# Reading a mixed surface: nanobody substitutions against a thioredoxin family protein

How does a small binder hold a surface that is greasy in one place and charged in the next? An oily side chain can bury itself against a hydrophobic patch but does nothing for a nearby charge. A charged side chain can pair with its opposite, yet pays a price if it is buried without a partner. This site poses both problems at once.

The target is a thioredoxin family protein from Acidobacteriaceae, and the binder is a nanobody, a single antibody domain that makes most of its contacts through three loops, CDR1 to CDR3. Every structure and every outcome below is computed, not measured: a model judges each interface, and no experiment has confirmed the binding.

Target sequence: MKSISTLLLLGLLAGPGISQTTDRGTPSADKILKDAEASARDQNKNVLLTISASWCGPCHLLQNFLADPAIRPIFDRYFVKVTMIHGEHPDDSRHQDTPGAGDLLDSLHDTGTSLPLMIMLNSSGKVIADSIHPVYGRRDVRANIGYPSSPVGMAWFMVMLSRAAPSLTSNEEATIQKWLHQHSGNEQLESSSTQ

Starting nanobody: QVQLVESGGGLVQAGGSLRLSCTASGRTDSIVMMAWFRQAPGKEREFLATVVFLGGGIYYMDSVKGRFTISRDKGKNTVYLQMDSLKPEDTAVYYCTADGLYPEEGPYWGQGTQVTVSS

The predicted pose of the binder on its target:
């Protein structure tokens, strides 16, 4: 305890510390998204939601892209970023889905897609872009661009940004395009990572 | 709505060139991307090239990079596909597509134009 809250330790049960610490052990998809939307509203940003799983190699590539020091500041300027886990193997006790992630994806009409899945929402929770390229049928394996490494995938990702980050500058766009181009060669070594 | 009209297809000998055009008409002010696809008989439709209007980004499928060039005439709502060094395997119906700023808008497709490359 600390600091502020020593005296709150025991008495203030409606206080934020006691119940909320216990209740926040495993936040649900709805809670995660509502908190992200509130934060996005406060910062005048949109939400970038990624759906991932521990076994997903291309999900790791996407995380590396978004975390790269040249890229992260650009995305932080326009998005509140959150990740949800969906599709973990039922027998893997060490890795569990985000509670309610499947129901959330049903409500957004994004079930049955491969990983990673990117969904861009405004601060009111409306989907304004996702990584599903509409020129393919939904059962086409090419429909979800996933980690944007192919030419069509990189092009669709930039369309997603046109919708969800319209203030992206030409320099920022060029930085993103250059990074993705330089890292597209890893796709040959990662071809068997989708499940 | 938006209508897309392709033109410029035809018969050409291997090694030759063609220039395809695609003109958008109607409510075009919300278009953010135009692209070329093709479909050969018995094959899946494949992406070729695109121009993304935000920042002017241009992307090519590797198999046509260096041989095909996409360009845009902003004043005429038209994109072009210059196809050089054509090969018999380039024989297909070529389609123009467009995507809009809003998720419920598009994708729009043209009717297609036939390109036949003879040996």

Residues are numbered sequentially along each chain. On the target, the region of interest includes a helix bearing Trp156, Val159 and Arg163, a strand containing Ile128 and Asp130, and a loop with Pro134 and Val135. Each mutant is compared with the parent, the design currently being carried forward.

## 1. Y59S

What happens if Tyr59, in the binder's CDR2, becomes a small, polar serine? Y59S is expected to hurt binding. The parent has no dependable placement on the target, and neither does the mutant, so no contact can be named as lost. Serine gives up the aromatic ring and most of the side chain's bulk, which may leave less surface to bury. The parent stays.

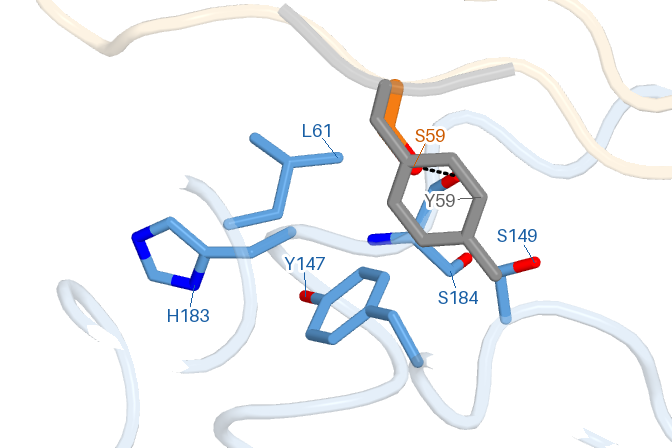
Close-up of Y59S, with the old binder laid onto the new pose: the old side chain is gray, the new one orange, and target residues Leu61, Tyr147, Ser149, His183 and Ser184 are blue. The close-ups each come from a single predicted structure, whose polar contacts are dashed; a bond that most other predictions lack is treated as absent in the text.

## 2. Y59R

Would a long, positively charged side chain serve better at the same position? With Y59R, predicted binding is reduced. Arginine restores length but replaces the aromatic ring with a charge. Neither model is settled enough to show what residue 59 meets, so the contacts leave the result unexplained. The parent is kept.

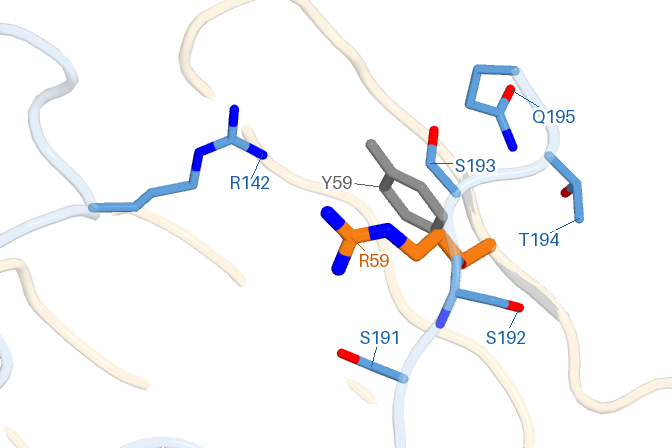
Close-up of Y59R, with the old binder laid onto the new pose and target residues Arg142, Ser191, Ser192, Ser193, Thr194 and Gln195 drawn.

## 3. L101I

Does the shape of an oily side chain matter at Leu101 in CDR3? Predicted binding is essentially unchanged by L101I. The mutant's model rests Ile101 against the target's Arg163, while the parent offers no reliable contact for comparison. Leucine and isoleucine have the same size and similar hydrophobicity, which probably explains the near tie. Leu101 remains in the parent.

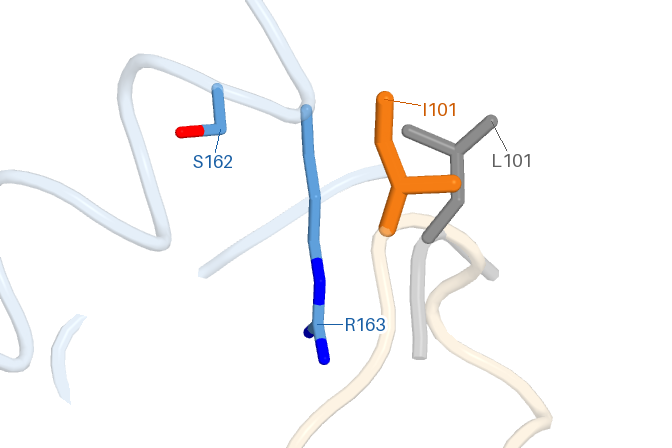
Close-up of L101I, with target residues Ser162 and Arg163 drawn.

## 4. P107V

Pro107 sits near the end of CDR3. Can valine, also hydrophobic but without proline's ring, replace it? P107V is expected to reduce affinity. No trustworthy contact is available for residue 107 before or after, so the interface itself gives no reason. One possibility is that the loop loses some of the stiffness proline provides. The parent goes forward unaltered.

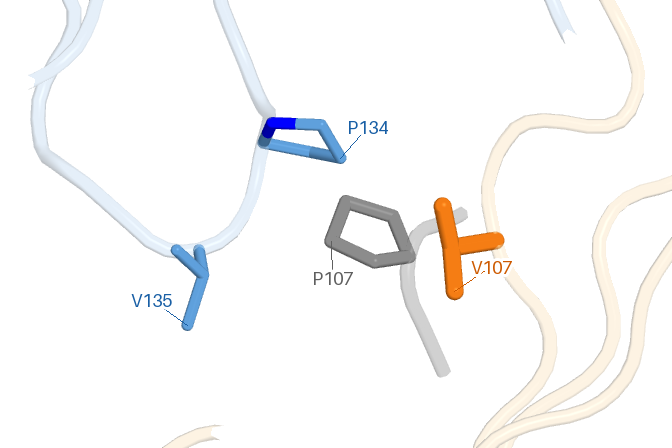
Close-up of P107V, with target residues Pro134 and Val135 drawn.

## 5. D99R

What if the negative charge of Asp99, in CDR3, is reversed? D99R is expected to hurt binding. Arginine is longer as well as positively charged, so the substitution alters two properties together. With no firm position for either side chain, the models can't show which of them matters. Asp99 stays in the parent.

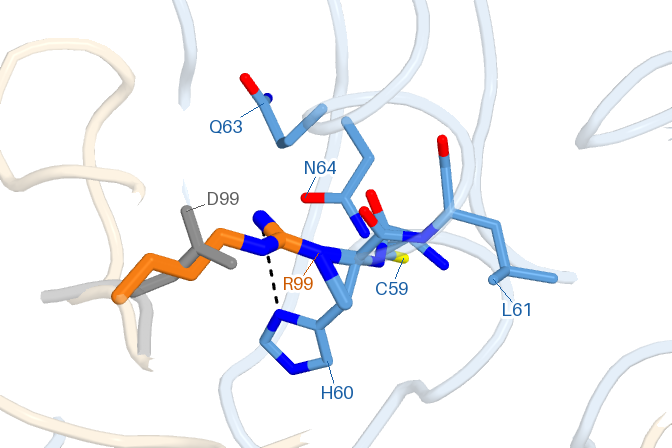
Close-up of D99R, with the old binder laid onto the new pose and target residues Cys59, His60, Leu61, Gln63 and Asn64 drawn.

## 6. D99E

Now keep the negative charge at residue 99 and simply lengthen the side chain: does so modest a substitution matter? D99E is expected to enhance affinity, and by a large margin. Where Asp99 had no dependable contact, Glu99 lies against the target's Trp156 and forms a salt bridge with Arg163. Glutamate's extra length may help the acid reach that positive charge. The D99E mutant becomes the new parent.

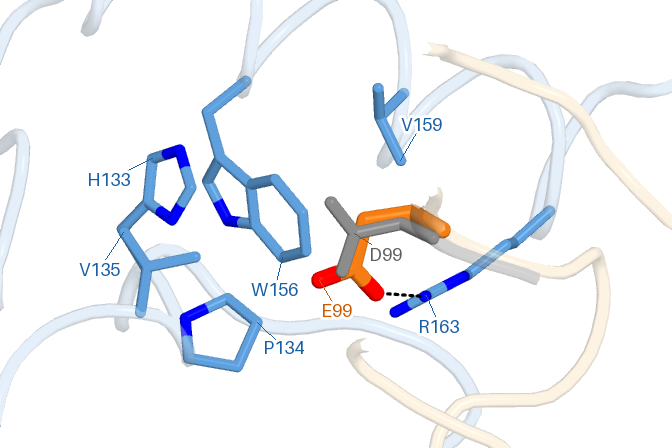
Close-up of D99E, with target residues His133, Pro134, Val135, Trp156, Val159 and Arg163 drawn.

## 7. P107L

In the new parent, Pro107 has a visible role: it nestles against the target's Pro134 and Val135. Would a larger, more flexible oily side chain fill that spot? With P107L, predicted binding is sharply reduced. Leu107 has no reliable placement, and the contacts with Pro134 and Val135 can no longer be counted on. Hydrophobicity alone seems insufficient here; proline's compact, rigid shape may be part of the fit. Pro107 is retained.

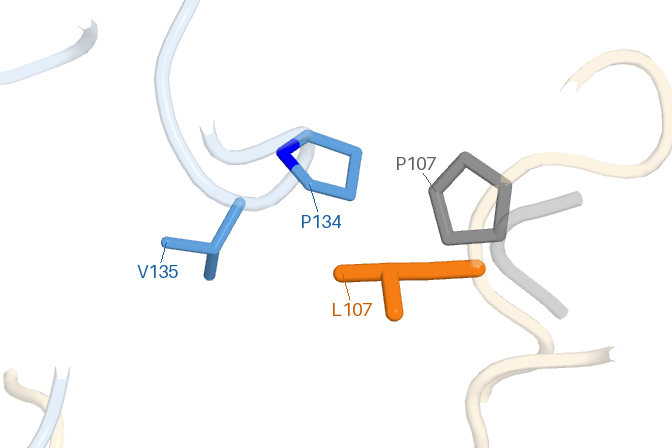
Close-up of P107L, with target residues Pro134 and Val135 drawn.

## 8. Y59V

Tyr59 can now be seen at work too. Its ring covers the target's Pro151, Met154, Ala155 and His181, and it hydrogen-bonds to Gln177. Can valine keep enough of this by being hydrophobic? Y59V is expected to hurt binding badly. The mutant yields no firm contact at residue 59. Valine is much smaller and has no polar group, so it probably can't replace either the broad coverage or the hydrogen bond. The parent keeps Tyr59.

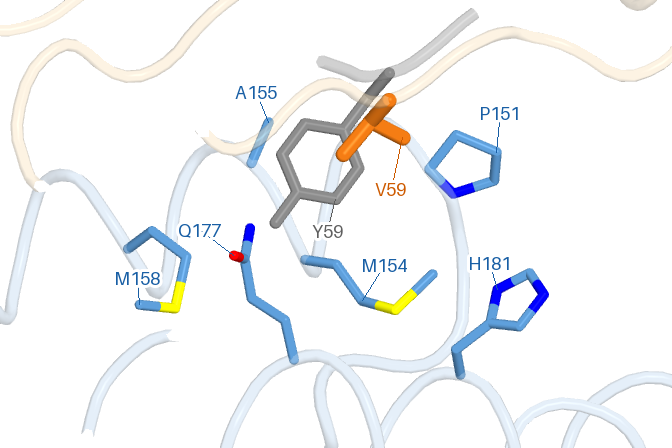
Close-up of Y59V, with target residues Pro151, Met154, Ala155, Met158, Gln177 and His181 drawn.

## 9. P103G

Pro103, in CDR3, touches the target's Ile128 and Arg163. What if its side chain is removed altogether? P103G is expected to reduce affinity greatly. Gly103 has no dependable position against the target. Glycine has no side chain to bury against Ile128, and it also makes a loop more flexible; either could contribute. Pro103 stays.

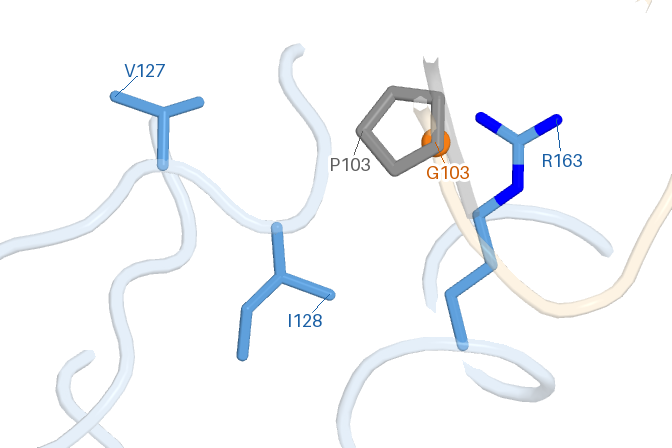
Close-up of P103G, with target residues Val127, Ile128 and Arg163 drawn.

## 10. M33W

Met33, in CDR1, rests on the target's Val159. Could tryptophan's large aromatic surface cover more? Predicted binding falls steeply with M33W. The contact with Val159 is no longer reliably modelled, and no dependable one replaces it. Tryptophan is bulkier and more rigid than methionine, so it may simply not fit the space available. The parent retains Met33.

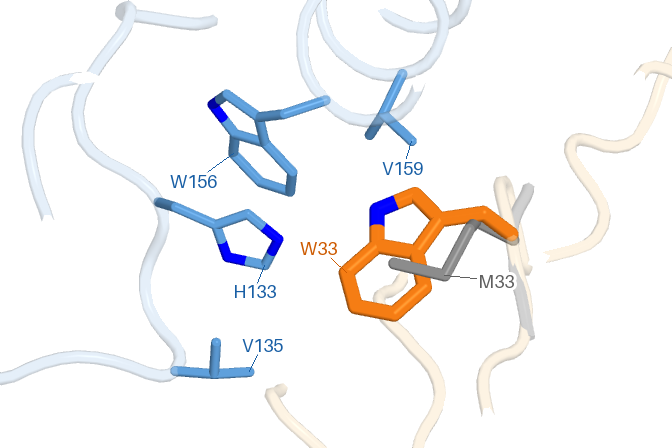
Close-up of M33W, with the mutant laid onto the earlier design's pose and target residues His133, Val135, Trp156 and Val159 drawn.

## 11. G100A

Gly100, in CDR3, hydrogen-bonds to the target's Arg163 through its backbone. Can the position tolerate one added methyl group? G100A is expected to hurt binding. Yet the backbone hydrogen bond survives, and the backbone of Leu101 gains one to Arg163 as well. Elsewhere, Pro103 loses its contact with Ile128. That loss may contribute, but the contacts give a mixed picture and don't settle the cause. Gly100 is kept.

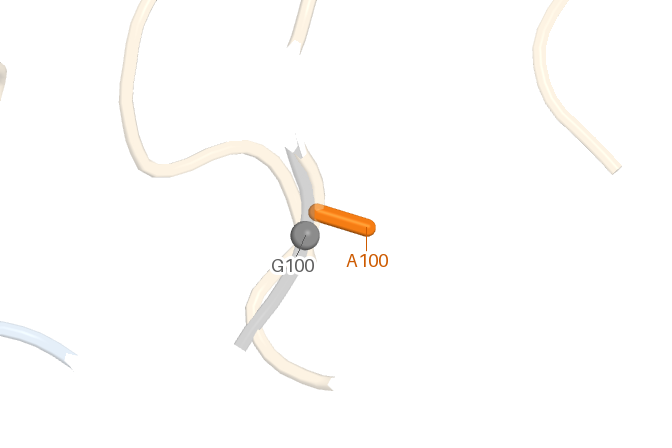
Close-up of G100A, where no target residue is close enough to be drawn.

## 12. P103N

Back at residue 103, would a polar asparagine do better by bonding with Arg163? With P103N, predicted binding is reduced. Asn103 still touches Ile128 and does gain a hydrogen bond to Arg163. Farther away, Leu54 picks up a contact with Leu168, while Glu44 loses both its salt bridge with Arg142 and an unfavorable closeness to Asp140, and Pro107 no longer touches Val135. The new hydrogen bond may not make up for the contacts lost elsewhere. The parent remains in place.

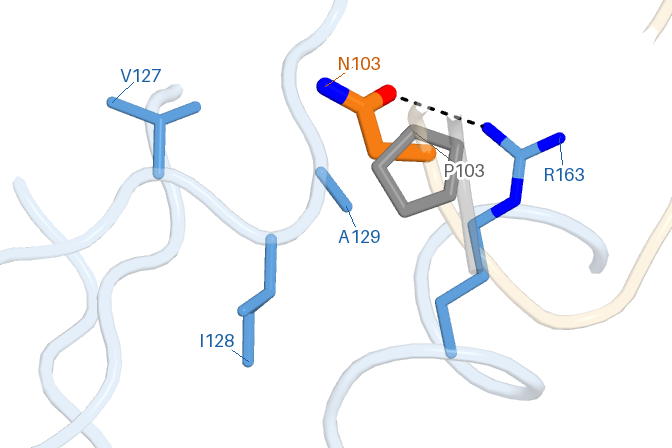
Close-up of P103N, with target residues Val127, Ile128, Ala129 and Arg163 drawn.

## 13. P103Y

What about tyrosine at residue 103, which brings both a broad ring and a polar hydroxyl? P103Y is expected to help. Pro103 touched Ile128 and Arg163; Tyr103 gives up Arg163 but spreads across Val127, Ile128 and Ala129 and hydrogen-bonds to Asp130. Its mix of aromatic surface and polarity plausibly suits a strand where hydrophobic residues adjoin an acid. P103Y joins D99E in the new parent.

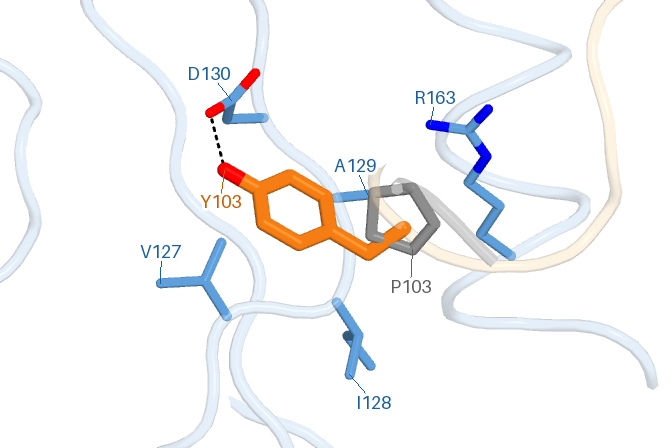
Close-up of P103Y, with target residues Val127, Ile128, Ala129, Asp130 and Arg163 drawn.

## 14. Y59W

If an aromatic ring suits residue 59, is a larger one better still? Y59W leaves predicted binding about the same. In this parent, Tyr59 lies against Pro151, Met154, Ala155 and His181. Trp59 keeps all four and adds Met158 and Gln177. The extra coverage brings no clear gain, perhaps because tyrosine already buries the most useful surface. Tyr59 is carried on.

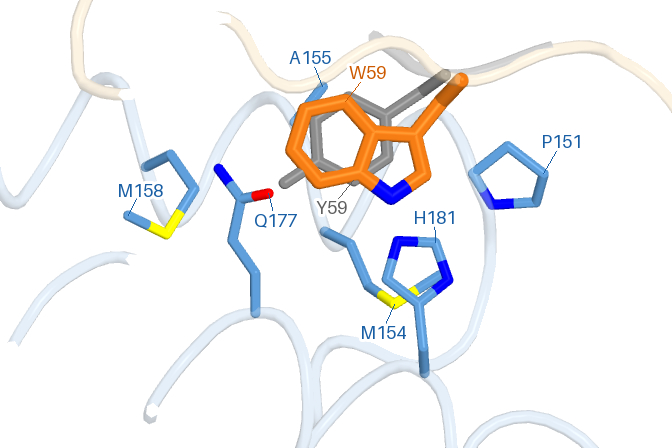
Close-up of Y59W, with target residues Pro151, Met154, Ala155, Met158, Gln177 and His181 drawn.

## 15. G56D

Gly56, in CDR2, has no lasting contact with the target. Can a negative charge there make a difference? With G56D, predicted binding is improved. Asp56 has no steady target contact either, and Leu54 loses its contact with Ser162, so the contacts don't explain the gain. The substitution is nevertheless adopted, and the parent now carries D99E, P103Y and G56D.

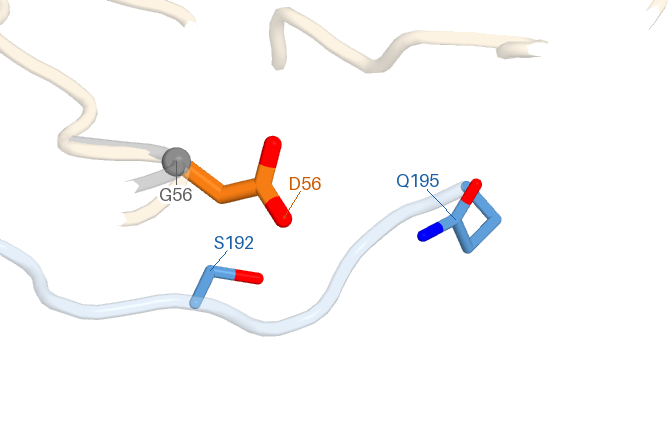
Close-up of G56D, with target residues Ser192 and Gln195 drawn.

## 16. I58T

Ile58, in CDR2, only grazes the target's Glu190. Would a smaller, partly polar threonine suit this edge better? I58T makes no clear difference to predicted binding. Thr58 grazes Gln177 instead, and Met61 loses its contact with Pro151. A side chain with so little contact probably has little influence. Ile58 stays.

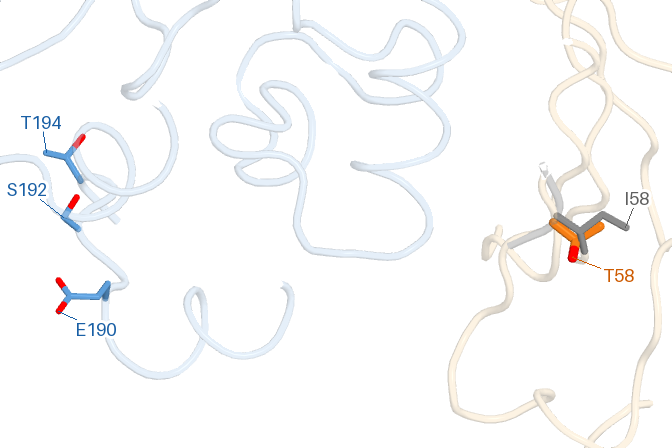
Close-up of I58T, with target residues Glu190, Ser192 and Thr194 drawn.

## The final design

The best design overall is the parent left standing: the starting nanobody with D99E + P103Y + G56D. Its predicted binding is far better than the start's, and its modelled interface is well defined.

Final nanobody: QVQLVESGGGLVQAGGSLRLSCTASGRTDSIVMMAWFRQAPGKEREFLATVVFLGDGIYYMDSVKGRFTISRDKGKNTVYLQMDSLKPEDTAVYYCTAEGLYYEEGPYWGQGTQVTVSS

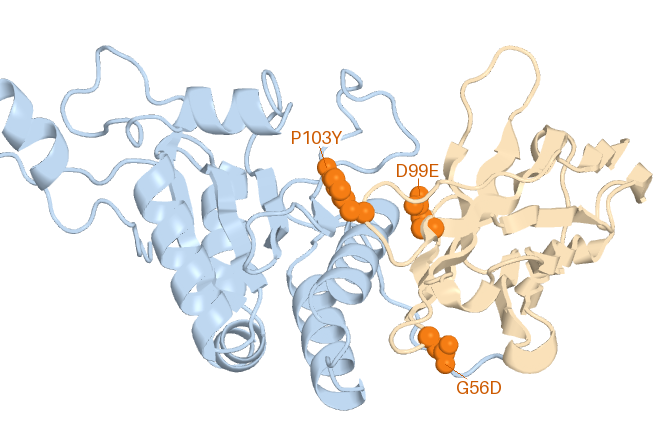
The whole final complex, with the target pale blue, the binder pale orange, and the side chains that differ from the start shown as orange spheres.

## What this target wants from a binder

The predictions favor a binder that matches each patch with its own chemistry. At residue 99, they favor a negative charge with glutamate's length, which pairs with Arg163 and lies against Trp156. Aspartate is predicted to be much weaker, and arginine weaker than aspartate.

At residue 59, a large aromatic side chain suits the surface around Pro151, Met154 and Ala155. Tyrosine and tryptophan are nearly equal, while serine, arginine and valine all fare worse. At residue 103, tyrosine serves the strand from Val127 to Asp130 best; proline is next, and both asparagine and glycine fall below proline.

Other positions reward restraint. Pro107 fits against Pro134 and Val135, and neither valine nor leucine replaces it well. Met33 suits Val159, where tryptophan looks too large. Gly100 is best left alone, though the reason is unclear. Residues 101 and 58 tolerate the one substitution tried at each. Asp56 is favored without a visible contact to explain it, so it is the least certain lesson to carry elsewhere.

Some contacts in the final model were never tested by substitution, including Glu44 with Arg142 and Phe47 with Pro151 and Val152. They look worth preserving, but their importance is unproven. Above all, the predictions advise against trimming the aromatic at residue 59, reversing the charge at residue 99, or assuming that a bigger side chain always covers more.